Designing a minibinder against a RelE/ParE family toxin

The surface covered by the binder consists mainly of a helix and the loop that follows it, and it mixes small hydrophobic, aromatic and charged side chains. It belongs to a bacterial RelE/ParE family toxin from a type II toxin-antitoxin system.

Target sequence: MTQAWQVVFYELPSGRCPVAEFITAQSKSDQALILAELDELQAFGPFPRGNKLRPLRGRLWELRFRGSRCPYRFLFFRASERKIVVVHAFCKQSRKTPQRDLELALRRMREYLSRN

Starting binder, a helical design of 75 residues: DKEREEEKKLVAEPIEIAINRIKEVKKKIKELKEELKTSKDKKKTEFKLEYSKFKLIKLKNALKYFKKLYKILSQ

Co-folded model of the target and the binder:
């Protein structure tokens, strides 16, 4: 039997979900594209297929794809055997992954692991 | 050898998943195209259709990738 991957979004202690807020702020066409990309991650897991999935630091990974507005980056980690937690999303502007975005994603990963 | 046979089995699972999901998504697209003809909320139906079309493209690409890998491992 095929085991599905679970893709969930990190929630702040307040209950807010920054990744969901980021997605809903994009155009409807880009929202459709983003959801289809996340469905692919759920269907096939965090395994590299070309340049779309890339390890960053420690347990943190990056899902990369181009939308109509910008090159999107979704930062995630593997929380358990079949569970992926997306901790941060942003529109890459001009440089390598900004230090601030990387540190934010790492902090959220550590917070998630501390309570789960 | 044993490692190669194990790798082929691991690739066969994603192939089966992709084939089945392609069938489901093609059916969904057909249903959404019919729904669009009479829908009172065309924007919502158009979103679902665009999302499903993106899914289909990605599933077809994934199937092609895994079949290529399976063929390589069979040589």
């Amino acid at each position: 039997m095929t085991q599905a991957w679970q893709v969930v979004f990190y929630e702040l202690p307040s209950g807010r979900c920054p990744v969901a807020e980021f997605i809903t702020a994009q155009s409807k066409s880009d929202q459709a594209l983003i959801l289809a990309e996340l469905d692919e991650l759920q269907a096939f897991g965090p395994f590299p297929r070309g340049n779309k999935l890339r390890p960053l630091r420690g347990r943190l990974w990056e899902l990369r794809f181009r939308g109509s507005r910008c090159p999107y980056r979704f930062l995630f980690f593997r929380a358990s055997e079949r569970k992926i937690v997306v901790v941060h999303a942003f529109c890459k502007q001009s440089r390598k992954t900004p230090q601030r975005d990387l540190e934010l994603a790492l902090r959220r990963m550590r917070e998630y692991l501390s309570r789960n | 050898d044993k490692e190669r046979e194990e790798e082929k089995k691991l690739v066969a699972e994603p192939i089966e998943i992709a084939i089945n999901r392609i069938k489901e998504v093609k059916k969904k697209i057909k249903e959404l195209k019919e729904e669009l003809k009479t829908s009172k909320d065309k924007k919502k139906t158009e979103f679902k259709l665009e999302y499903s079309k993106f899914k289909l493209i990605k599933l077809k690409n994934a199937l092609k990738y895994f079949k290529k890998l399976y063929k390589i491992l069979s040589q």

However plausible, all structures and binding effects here are computed rather than measured. Each design mutates the reference, meaning the best binder so far, and mutations carry forward only when their design becomes the reference.

1. Binder P14, in the first helix, touches target F44, while binder F47, in the second, lies against target K28, Q31, A32 and L35. What do P14L and F47Y do together? Prediction: The design scores below the reference. L14 adds contact with target F47, but binder Y47 loses target Q31 and L35. The added hydroxyl may suit that patch poorly, though this design alone cannot separate the mutations.

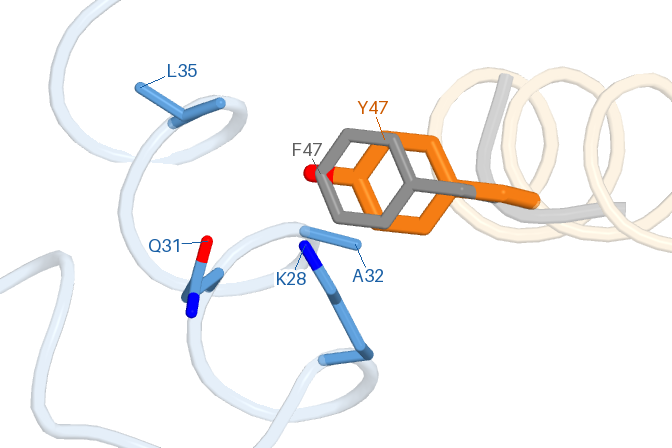
F47Y beside target K28, Q31, A32 and L35, with the old side chain gray, the new one orange and target residues blue. Here and below, any dashes link polar atoms that lie close in one sampled model; the text counts only contacts that most of the models share.

2. What does P14L do alone, replacing the proline that touches target F44? Prediction: It ranks far higher and becomes the reference. L14 reaches target F44 and F47, and binder L10 and F66 also meet target F47. Binder R21 gains a salt bridge to target D39 as binder Y51 lets go of it. Leucine probably offers more hydrophobic surface and a more regular helix than proline. The comparison also identifies F47Y as the liability in design 1.

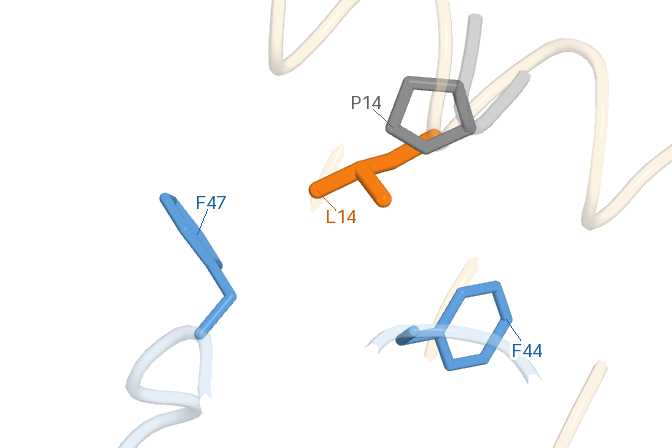
P14L with target F44 and F47.

3. Binder I17 rests on target F44, and binder F66 on target F44, F47 and R49. How do I17F and F66Q fare? Prediction: The modelled interface deteriorates sharply, leaving no reliable bound arrangement. Phenylalanine may crowd position 17, or polar glutamine may be a poor partner for the target's rings.

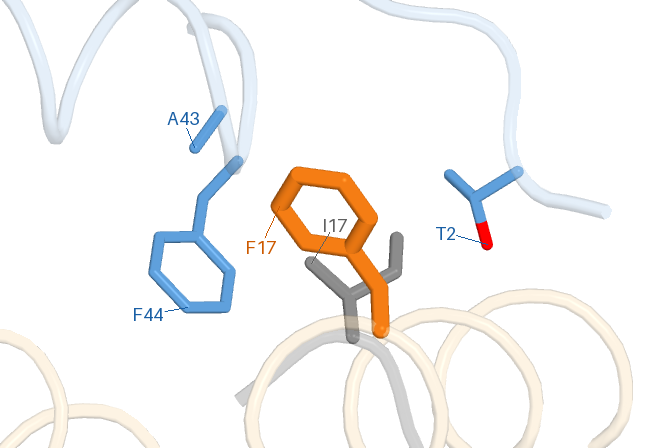
I17F with target T2, A43 and F44.

4. Binder L69 touches target F47. What follows from L69E? Prediction: The design ranks about level, so the reference stays. E69 makes no lasting contact, binder L14 and F66 lose target F47, and binder Y51 regains a hydrogen bond to target D39. The leucine's contact seems dispensable, or its loss is offset.

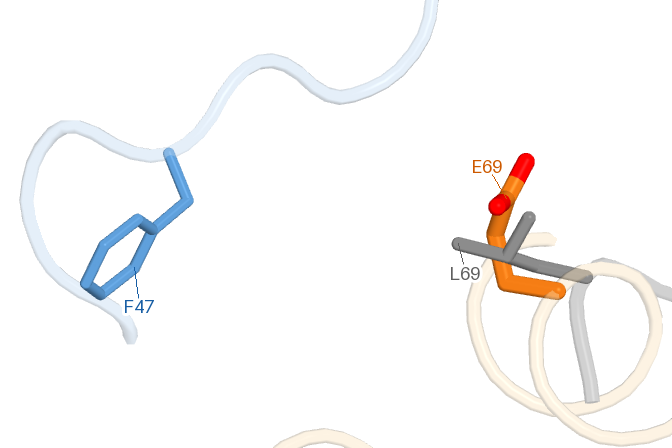
L69E with target F47.

5. Binder A18 sits against target F44, and binder Y65 against target R49. What is the effect of A18R with Y65F? Prediction: The pair is predicted to weaken binding greatly, and the binder cannot be placed with confidence. A long, charged arginine may not fit where alanine meets the ring, although losing the tyrosine hydroxyl could also matter.

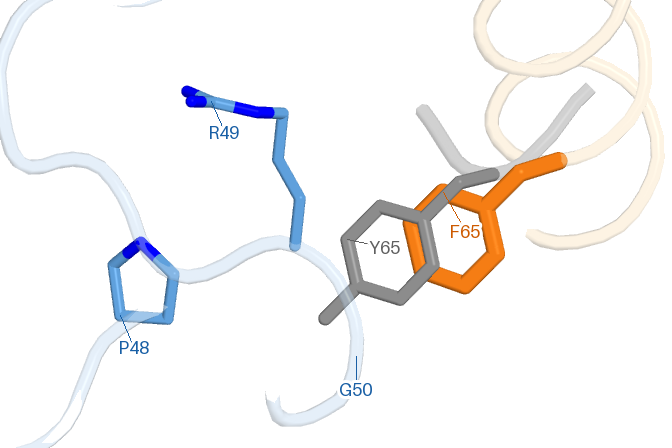
Y65F with target P48, R49 and G50.

6. Binder E50 touches target S29 and A32, hydrogen bonding to the serine, and binder L69 touches target F47. What happens with E50L and L69I? Prediction: The modelled interface improves, making this the reference. L50 keeps both neighbours without the hydrogen bond, while I69 has no persistent contact. Binder V11 reaches target F47, binder Y65 hydrogen bonds to the backbone of target P48, and binder F66 leaves target R49. Leucine may suit the small, nonpolar A32 better than glutamate does, but neither mutation is tested alone.

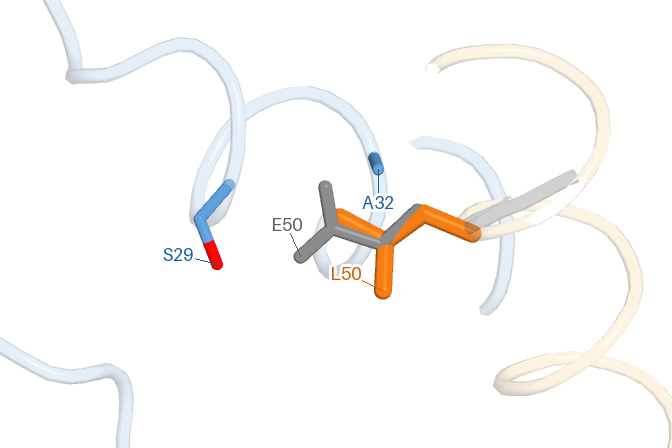
E50L with target S29 and A32.

7. Binder Y51 covers target L35 and A36, and binder F54 covers target A32 and L33. Where do Y51R and F54Y place the design? Prediction: It scores about the same, and neither mutation is kept. R51 forms a salt bridge with target D39 and Y54 hydrogen bonds to target S29, but binder K55 loses its own bridge to D39. Exchanging one charge partner for another may bring little net gain.

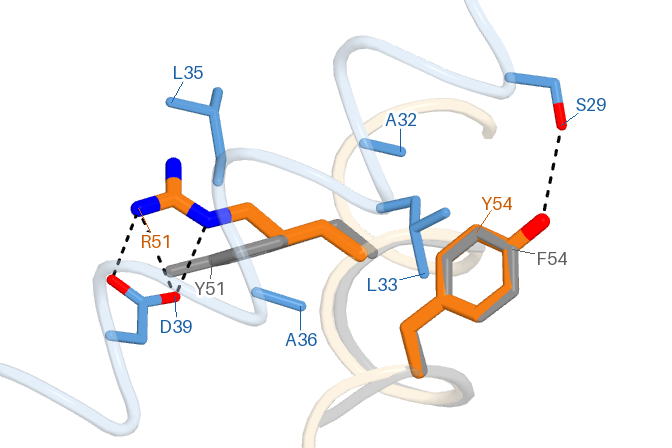
Y51R and F54Y with target S29, A32, L33, L35, A36 and D39.

8. Binder F54 lies over target A32 and L33, and binder A62 meets target F44. What comes of F54A with A62I? Prediction: The design ranks far lower. A54 only grazes target A32 and A36, while I62 contacts target E40, F44 and R49. Binder V11 loses target F47, and binder Y65 loses its backbone hydrogen bond. Removing the ring probably leaves a gap, and branched isoleucine may push the surfaces apart.

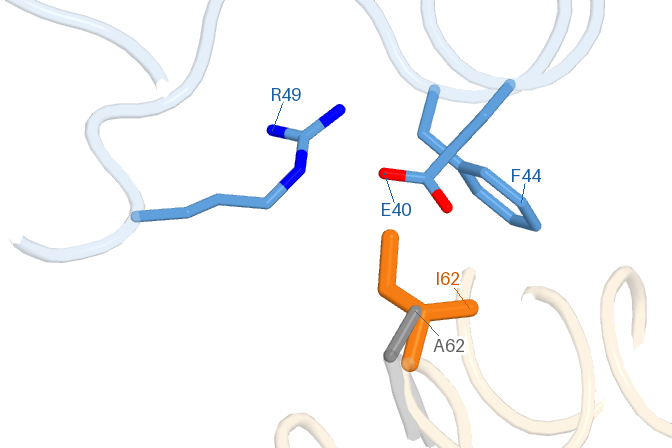
A62I with target E40, F44 and R49.

9. Binder Y65 bonds to the backbone of target P48 and touches R49, while binder F66 meets target F44 and F47. How do Y65F and F66G compare with the reference? Prediction: Together they score far below it, with no dependable placement on the target. Phenylalanine cannot make the hydroxyl's hydrogen bond, and glycine removes a ring and tends to loosen helices, so either could contribute.

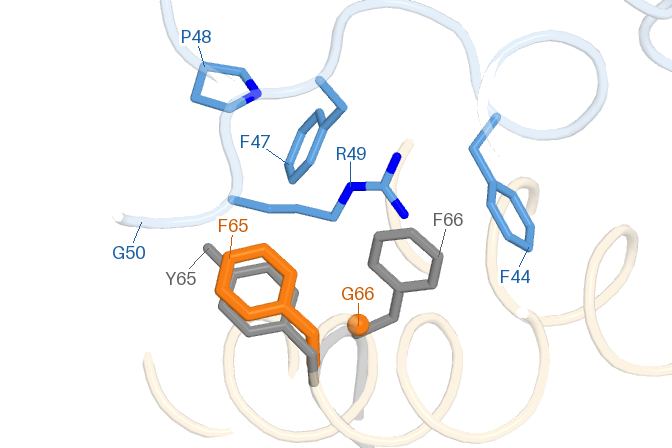
Y65F and F66G overlaid on the reference pose, with target F44, F47, P48, R49 and G50.

10. Binder L10 touches target F47, whereas binder I72 has no regular partner on the target. What do L10Q and I72E change? Prediction: The ranking hardly moves, and the reference stands. Q10 still touches target F47, E72 stays unengaged, and binder Y65 loses its backbone hydrogen bond. These positions probably lie far enough toward the edge to accept polar side chains.

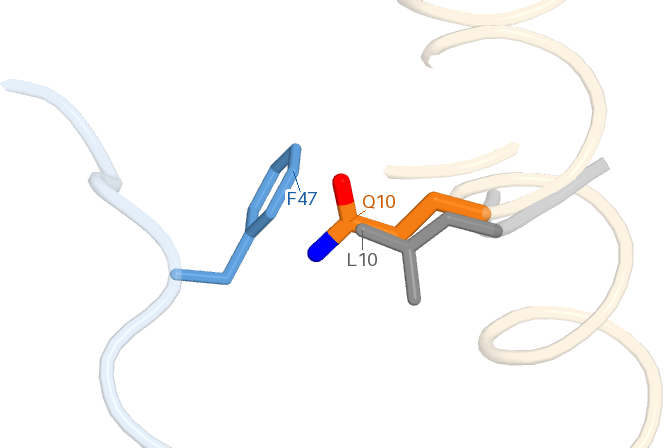
L10Q with target F47.

11. Binder R21 forms a salt bridge with target D39 and touches A43, and binder A62 faces target F44. What results from R21F and A62R? Prediction: They are predicted to diminish binding severely, and no trustworthy complex emerges. Phenylalanine gives up the charge pairing, and arginine may be too bulky at position 62. Crowding there would also fit design 8, though neither design isolates it.

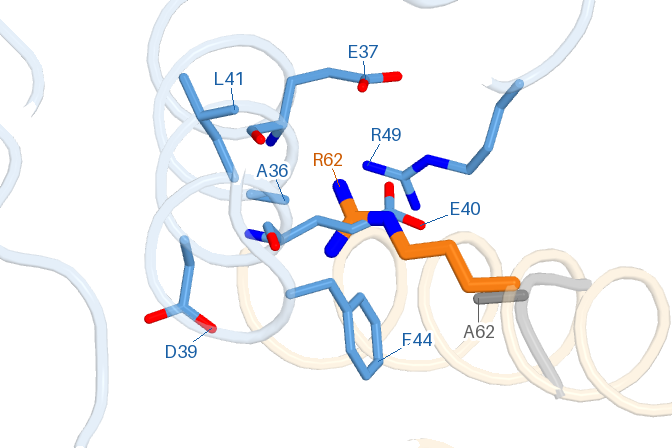
A62R overlaid on the reference pose, with nearby target residues including E40, F44 and R49.

12. Binder F54 contacts target A32 and L33, and binder F66 contacts target F44 and F47. How does the interface respond to F54Q and F66M? Prediction: The modelled interface deteriorates greatly. Q54 retains only L33 and M66 only F44, while binder Y65 loses its hydrogen bond despite new contact with target P48 and G50. Flexible chains seem to cover these patches less fully than broad rings.

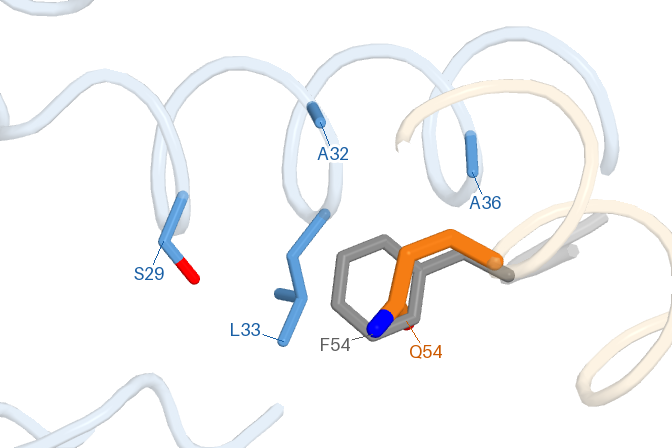
F54Q with target S29, A32, L33 and A36.

13. What does F54Y do by itself, at the ring that covers target A32 and L33? Prediction: Modelled binding is essentially unchanged, and F54 stays. Tyrosine preserves both contacts and adds a hydrogen bond to target S29. The ring seems to be what counts, perhaps because the new bond merely replaces bonds to water.

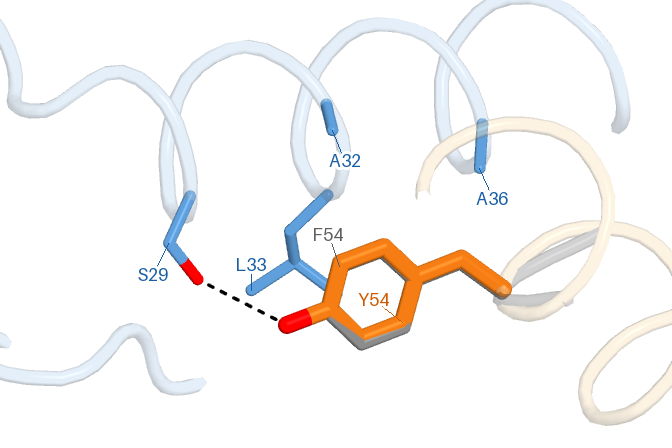
F54Y with target S29, A32, L33 and A36.

14. Binder Y51 rests on target L35 and A36, and binder L59 on target F44. What is the result of Y51R with L59Y? Prediction: The pair is predicted to strengthen binding, and this design becomes the reference. R51 touches target A32 and L35 and bridges to D39, this time with binder K55 keeping its bridge. Y59 spreads across target E40, A43 and F44. Since Y51R brings no evident gain in design 7, the tyrosine's wider coverage may be the difference, though the mutations could act together.

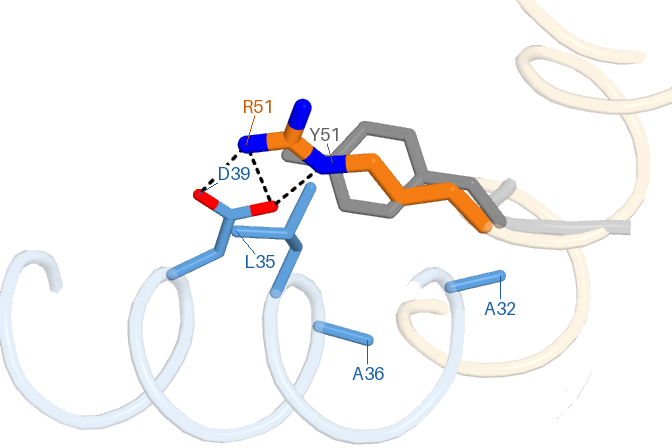
Y51R with target A32, L35, A36 and D39.

15. Binder K55 touches target A36 and forms a salt bridge with D39. What does K55R do? Prediction: It ranks alongside the reference and is not carried forward. Arginine makes the same contacts, suggesting that either long, positive side chain serves.

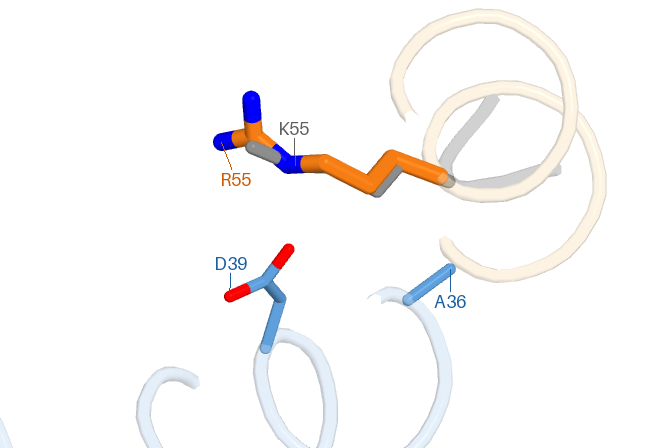
K55R with target A36 and D39.

16. Binder F47 lies against target Q31, A32 and L35, and binder F54 against target A32 and L33. How do F47K and F54S fare? Prediction: The design scores far below the reference, and its position on the target is uncertain. Replacing both rings with charged or small polar side chains probably strips the hydrophobic cover around target A32.

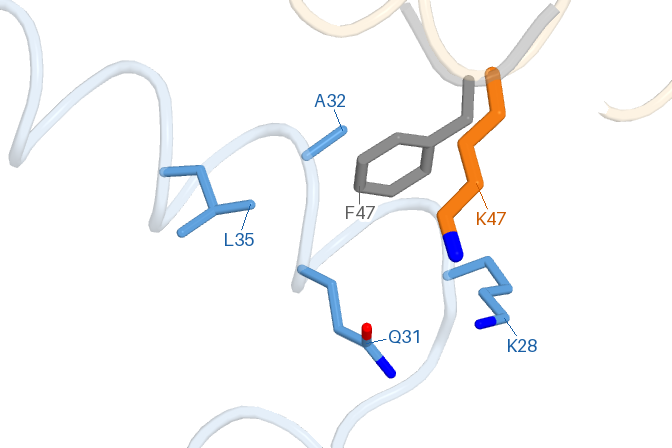
F47K overlaid on the reference pose, with target K28, Q31, A32 and L35.

17. Binder E13 has no consistent target contact in the reference. What follows from E13Q? Prediction: The design scores about level, so E13 remains. Q13 likewise finds no partner, suggesting that this charge matters little. Binder Y65 loses its backbone hydrogen bond, for reasons the contacts do not explain.

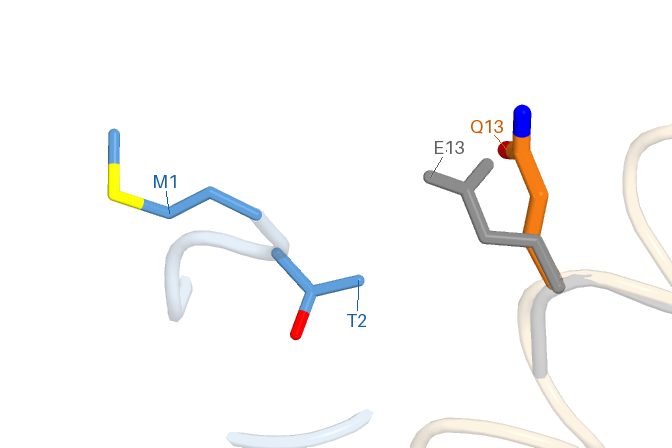
E13Q with target M1 and T2.

The best overall is design 14, which carries P14L, E50L, Y51R, L59Y and L69I. It ranks far higher than the starting binder, and its interface is predicted with confidence.

Final sequence: DKEREEEKKLVAELIEIAINRIKEVKKKIKELKEELKTSKDKKKTEFKLLRSKFKLIKYKNALKYFKKIYKILSQ

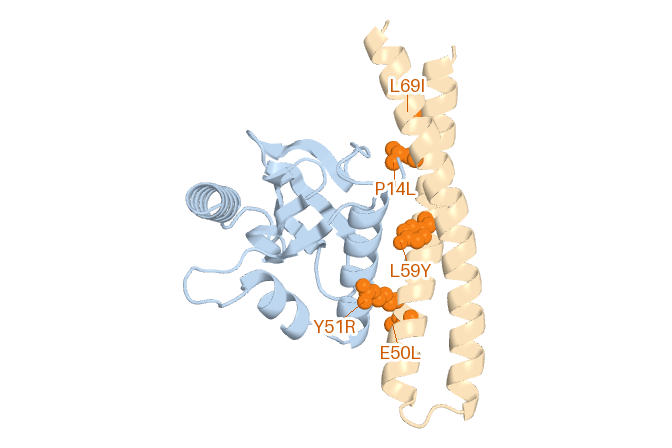
The final complex, with the target pale blue, the binder pale orange and side chains that differ from the start as orange spheres.

The predictions favor hydrophobic cover for target F44 and F47. Leucine at binder position 14 is the clearest single gain, and binder I17, Y59 and F66 share that patch with the small A18 and A62. Around target A32, they favor phenylalanine over tyrosine at binder position 47 and either ring at 54, with L50 alongside. Between these patches, the best design places positive side chains opposite acidic ones: binder R51 and K55 face target D39, and binder K58 faces target E37. Arginine serves equally at 55, and binder positions 10, 13, 69 and 72 tolerate the polar residues tried.

The predictions disfavor proline at binder position 14. They also count against enlarging 17, 18 or 62 and against removing the rings at 47, 54 or 66, although these warnings come from paired mutations. An extra hydrogen bond alone brings no predicted gain, so close-fitting hydrophobic side chains appear to be the first priority.